# Side-chain requirements of a minibinder against nucleoid-associated protein A1C_06705

The surface covered by this binder is a largely hydrophobic stretch of helix, edged with glutamines and adjoined by another helix and a proline-rich tail. It belongs to the nucleoid-associated protein A1C_06705 of *Rickettsia akari*, and the binder is a two-helix protein of 66 residues. All structures and binding effects described here are computed predictions, not measurements.

Target sequence: MVNFNQFLKQAQSMQKKMQEAQEQMANARYTGKAGGGLVEIIITGKGEVAKISIDESLLKSEEKEMLEDLIKVAFNDAKQKCDEDSQNSLSGALNGMSLPPGFKMPF

Starting binder: SARALRLFLAALFADFGELMGDVYEFLVRNPGSGPTPEEVEKVRELAVGSARAARSRYEDLAREDS

Predicted structure:
Amino acid sequence: MVNFNQFLKQAQSMQKKMQEAQEQMANARYTGKAGGGLVEIIITGKGEVAKISIDESLLKSEEKEMLEDLIKVAFNDAKQKCDEDSQNSLSGALNGMSLPPGFKMPF
Amino acid sequence: SARALRLFLAALFADFGELMGDVYEFLVRNPGSGPTPEEVEKVRELAVGSARAARSRYEDLAREDS
């Protein structure tokens, strides 16, 4: 028979590990670059944009389409880095945890 | 993807909260079954905290889709 105090400790530990996994994923930052660094975008693990840096040479009306393209590339570069790192962070934080039946890693 | 992993973690919070909620309901309906009132309250806090975490995560993800 499982001691209730031991059960409660295990439940609290599991919730703490789940919270730590979420915080680690949310606090991370990823830098995406395009055009050799003319556009840099930093996003958080939550997908929020933390910073946009645009070289002044792109602040002309004739550069509008190039700027728009480089923003897309820089953002997607940051997002790819975030996706790759999130998998590693979640695996590390959940190390030693038993997943409930029917749960599968999304990758 | 990071989105898929966030959904997985939100679902894990939800399932854990539901499990703790079931334990809490059992303890409330069976007073004197052994656990102290303080221990029963800690189970309730785990259930509520996990459910809130799940809801907050699902709401964030839904907002990003719109």

Each variant is compared with the template, the best design up to that point, which is replaced only when a variant ranks higher.

## The hydrophobic face of the binder's first helix

A2D + L12G + M20V + L27M ranks far lower than the starting template. In the template, binder Ala2 makes a backbone hydrogen bond to target Asp83, and Leu12 lies against target Met18, Pro100 and Phe103. Further along, Met20 meets target Phe7 and Ala11, and Leu27 meets target Phe4. The variant cannot be placed reliably, but glycine plausibly both removes packing and loosens the helix.

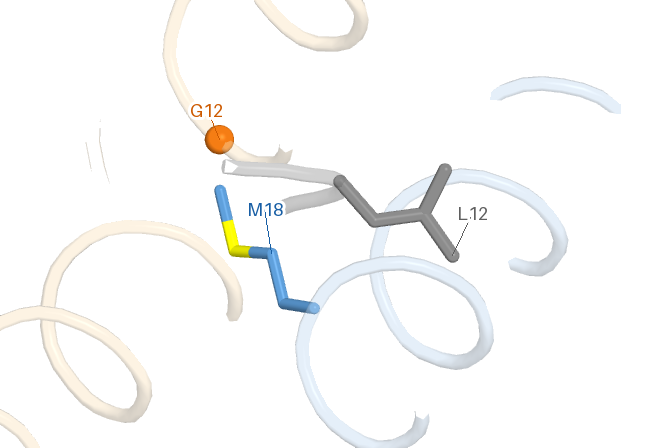
L12G near target Met18, with the old binder overlaid on the new pose, the old side chain in gray, the new in orange and the target in blue. Here and below, any dashes link polar atoms that lie close in one sampled model; the text follows the consensus of the predictions, so the two can differ.

S1H + R6E + M20F + L27F also ranks far lower. Binder Ser1 and Arg6 only graze the target, whereas Met20 and Leu27 cover its Phe7 and Phe4. Rigid rings may fit there less well than aliphatic chains, although no dependable pose is available to check this.

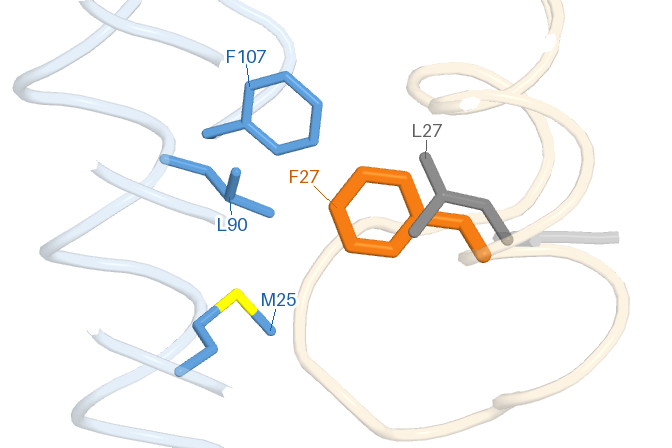
L27F with target Met25, Leu90 and Phe107, the old binder overlaid on the new pose.

With L12Y + F13M + D15I + S50Q, the design ranks far below the template. Binder Leu12 and Phe13 originally share target Met18, Asp15 rests on target Phe103, and Ser50 hydrogen-bonds to target Gln15. The new arrangement is uncertain, so disturbed packing around Met18 is only one possible cause.

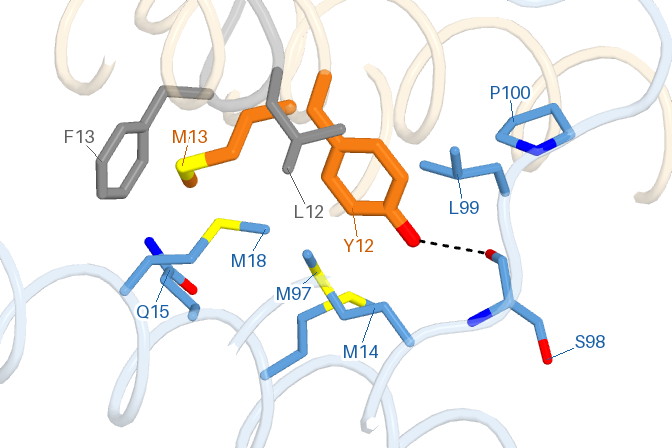
L12Y and F13M among target residues including Met14, Gln15, Met18 and Pro100.

A4L + F8V + S50Q + R57W likewise ranks far lower. In the template, binder Phe8 reaches Leu99, Phe103, Met105 and Pro106 of the target's tail, which Ala4 just brushes, while Ser50 and Arg57 meet target Gln15 and Gln22. No trustworthy pose emerges. Valine is shorter than phenylalanine and less suited to a helix, which may contribute.

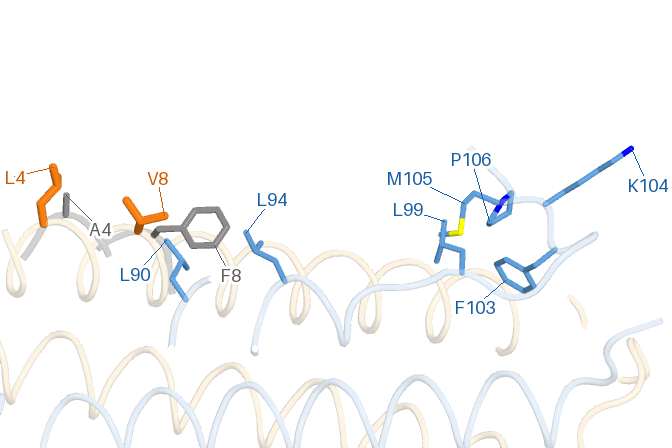
F8V and A4L beside target residues including Leu90, Leu99, Phe103 and Pro106.

The variant L5N + L9H + K42W + G49N ranks lower. Binder Leu5 originally contacts a patch including target Leu90, Pro106 and Phe107, and Leu9 lies on target Ala21 and Gln22. On the second helix, Lys42 meets target Leu8 and Gly49 skims target Gln15. Exchanging two leucines for polar residues probably costs hydrophobic contact, though the new placement is unresolved.

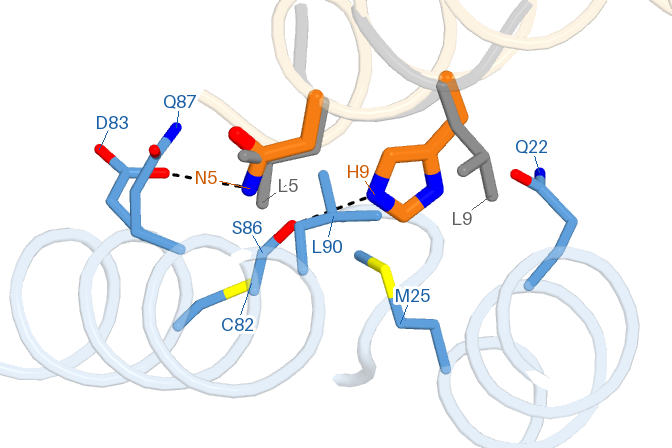
L5N and L9H near target Gln22, Ser86, Gln87 and Leu90, the old binder overlaid on the new pose.

For S1Y + L12D + F13L + E64Q, the rank is far lower. Binder Ser1 and Glu64 are peripheral, so suspicion falls on the pair covering target Met18. Aspartate at position 12 would bring a charge into nonpolar surroundings, but without a reliable pose this remains an inference.

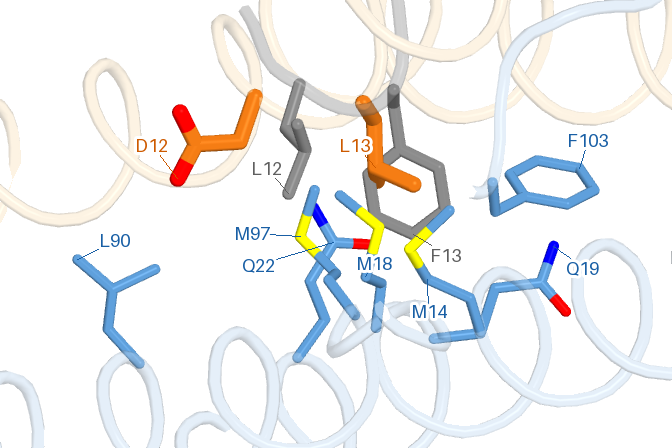
L12D and F13L with target residues including Met14, Met18 and Phe103.

## The interface rim and the patch around target Met18

L19A ranks higher and becomes the template. Neither leucine nor alanine at this first-helix position holds a steady contact with the target. Elsewhere, binder Leu9 gains target Met18 and Leu12 gains target Met14. The helix may settle differently, since contacts at the mutated site do not explain the gain.

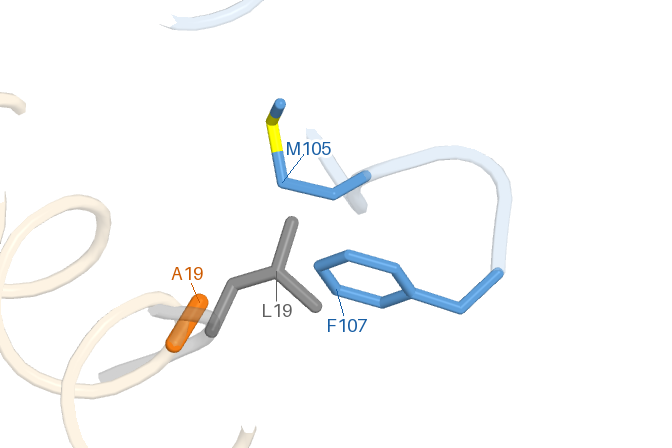
L19A with target Met105 and Phe107.

Against this new template, S1R + A2H + F8M + R57Q ranks lower. Binder His2 trades the backbone bond to target Asp83 for hydrogen bonds to target Gly45 and Ser86 and some packing, while Arg1 finds no steady partner. Phe8 had rested on target Leu90 and Phe103, but Met8 scarcely reaches Leu90, and Gln57 keeps little of the contact with target Gln22. These losses may outweigh what histidine adds.

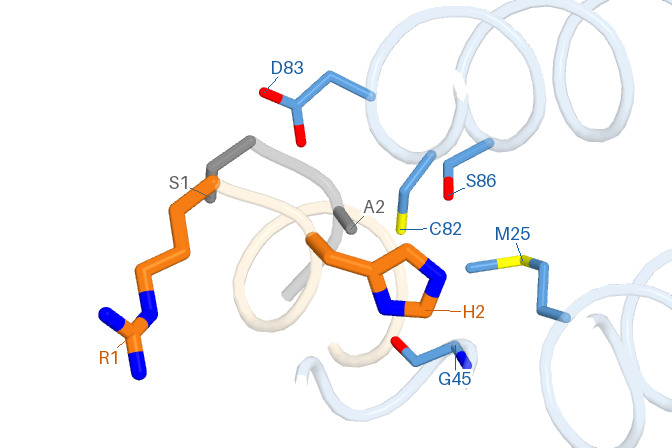
A2H and S1R near target Met25, Gly45, Cys82, Asp83 and Ser86.

F8V + L9W + F13W + F26M ranks lower too. Binder Trp9 extends to target Met25 and Leu90, Trp13 adds target Gln15, and Met26 picks up target Phe107. However, Val8 loses target Phe103 and hardly meets Leu90, and the backbone bond to target Asp83 disappears. Added bulk nearby does not appear to make up for these losses.

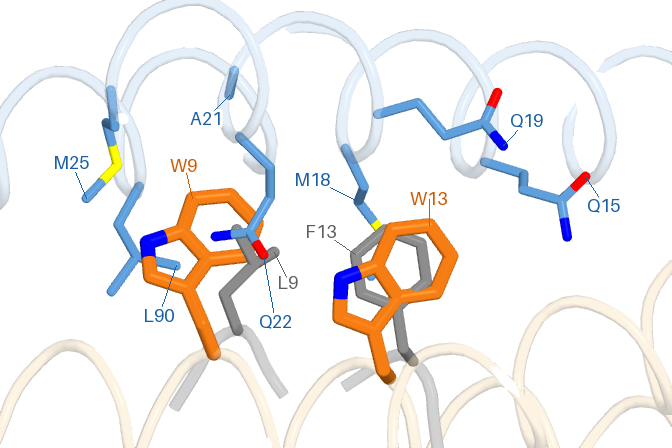
L9W and F13W against target residues including Gln15, Met18, Met25 and Leu90.

A far lower rank follows L12F + F13S + G49H + E64Y. Binder Phe12 retains target Met14 and Met18 and adds Met97, while His49 and Tyr64 hydrogen-bond to target Gln15 and Glu48, respectively. Ser13, however, gives up the packing of Phe13 on target Met18 and Gln19. Losing this hydrophobic cover is a plausible cause, though it is not tested alone.

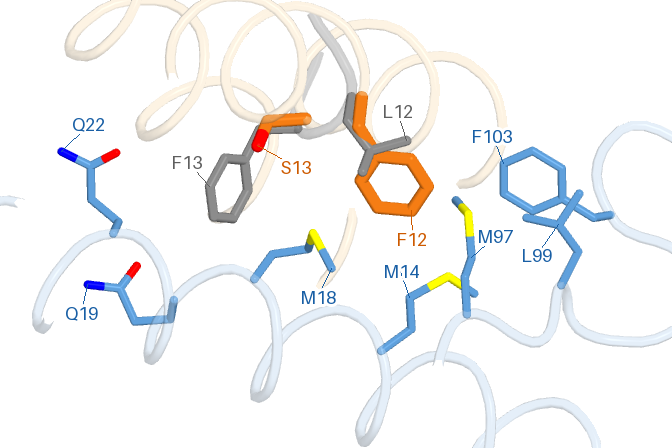
L12F and F13S with target residues including Met14, Met18, Gln19 and Met97.

A2L ranks about level with the template and is not kept. Binder Leu2 nestles against target Gly45, Lys46 and Cys82 in place of the backbone bond to Asp83. Other contacts lapse, including that of binder Leu9 with target Met18, so gains and losses seem to cancel.

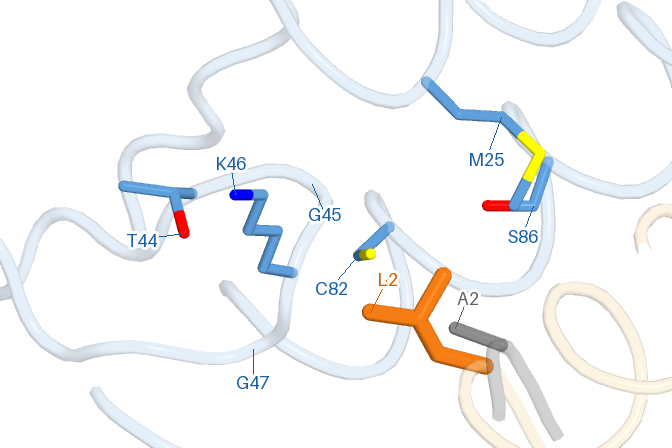
A2L beside target residues including Gly45, Lys46 and Cys82.

S1K + R6Q + A19Y + P35V leaves the rank essentially unchanged, and the template stays. Binder Tyr19 reaches target Phe7, Pro100, Pro101 and Phe103, hydrogen-bonding to the Pro101 backbone, and Val35 keeps the contact with target Phe4. Meanwhile, Lys1 remains marginal, Gln6 largely releases target Met25 and Lys46, and the bond to target Asp83 is lost. Position 19 can evidently hold a large residue, so size alone is unlikely to explain the effect of L19A.

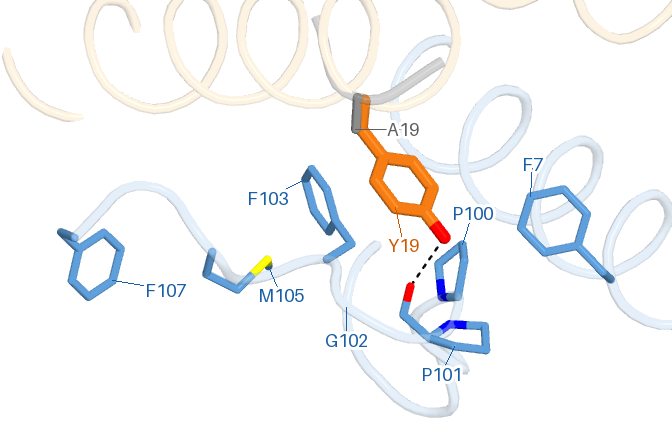
A19Y among target residues including Phe7, Pro100, Pro101 and Phe103.

## The binder's loop, second helix and amino-terminal end

A2D + R6M + P35D + L46Q ranks far lower. In the template, binder Leu46 sits on target Ala11, Gln12 and Gln15, Pro35 on target Phe4, and Arg6 on target Met25 and Lys46. The variant has no convincing pose. Its mutations would make two nonpolar contacts polar and put binder Asp2 beside the like-charged target Asp83, any of which could be costly.

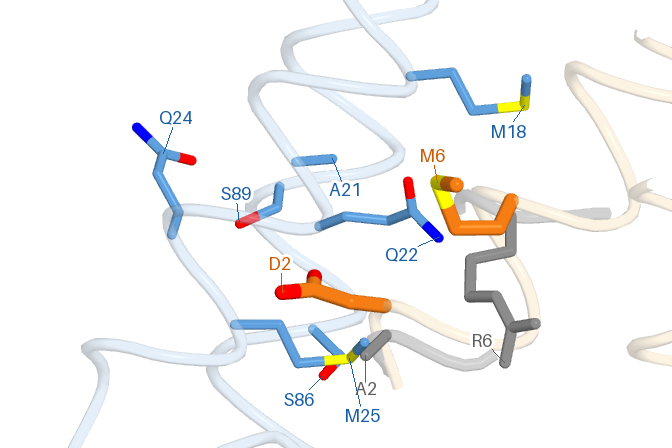
A2D and R6M near target Met18, Gln22, Met25 and Ser86, the old binder overlaid on the new pose.

D15R + K42Q + A53S + D60E ranks slightly higher, and all four mutations join L19A in the template. Binder Arg15 adds target Pro100 to the existing Phe103 contact, and Gln42 keeps target Leu8 while its amide hydrogen-bonds to target Gln12. Ser53 has no steady partner, and Glu60 loses the salt bridge that Asp60 made with target Lys46. This trade may explain why the gain is small.

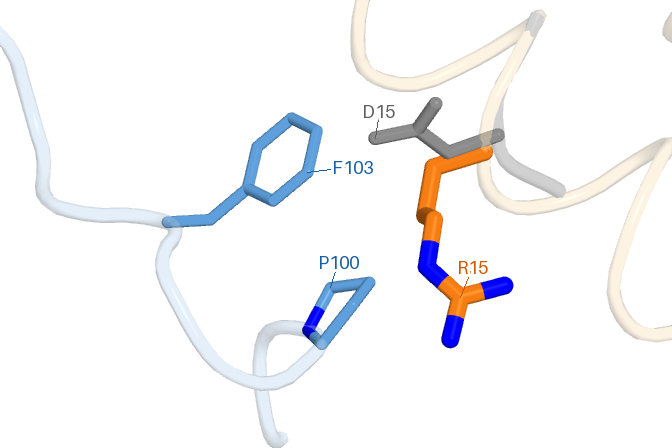
D15R beside target Pro100 and Phe103.

L5A + V23I + P35A + E39I ranks higher than that template and is adopted. Binder Ile23 keeps target Phe7 and adds Met105. Ala35 and Ile39 both stay on target Phe4, although position 39 loses target Leu8 and binder Val43 leaves Phe4. Ala5 retains only target Ser86 from the broad patch under Leu5. Replacing a charged glutamate beside an aromatic ring may help, but no single mutation can be credited.

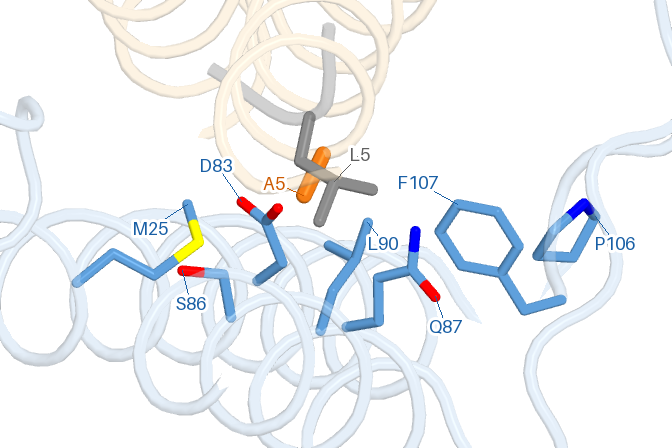
L5A with target residues including Ser86, Gln87, Leu90 and Phe107.

## The interface as a whole

The best design carries L5A + D15R + L19A + V23I + P35A + E39I + K42Q + A53S + D60E. It ranks far higher than the start, and its interface is predicted with moderate confidence. The tail contacts of binder Arg15 and the hydrogen bond from Gln42 do not persist in this model.

Final binder: SARAARLFLAALFARFGEAMGDIYEFLVRNPGSGATPEIVEQVRELAVGSARSARSRYEELAREDS

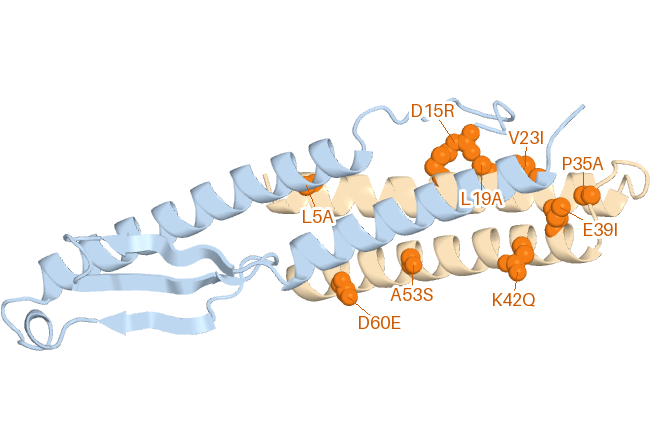
The final complex, with the target in pale blue, the binder in pale orange and side chains that differ from the start as orange spheres.

The predictions favor a continuous hydrophobic face on the binder. Leu9, Leu12, Phe13 and Phe16 gather around target Met18, and aromatic Phe8 covers target Leu90 and Leu94. Nonpolar Met20 and Ile23 meet target Phe7, while Leu27, Ala35 and Ile39 lie against target Phe4. Binder Leu46 adds packing around target Ala11, and Arg57 rests on target Gln22. The lasting hydrogen bonds join binder Ser50 and the Leu46 backbone to target Gln15, and the Ala2 backbone to target Asp83. Alanine suffices at binder positions 5 and 19.

The predictions argue against polar or charged replacements along the hydrophobic face, and against gaining peripheral contacts at its expense. Every variant that alters binder Phe8, Leu9, Leu12 or Phe13 ranks lower, even with larger side chains. Those mutations always come in combination, so the evidence favors preserving the group more firmly than it does any one member.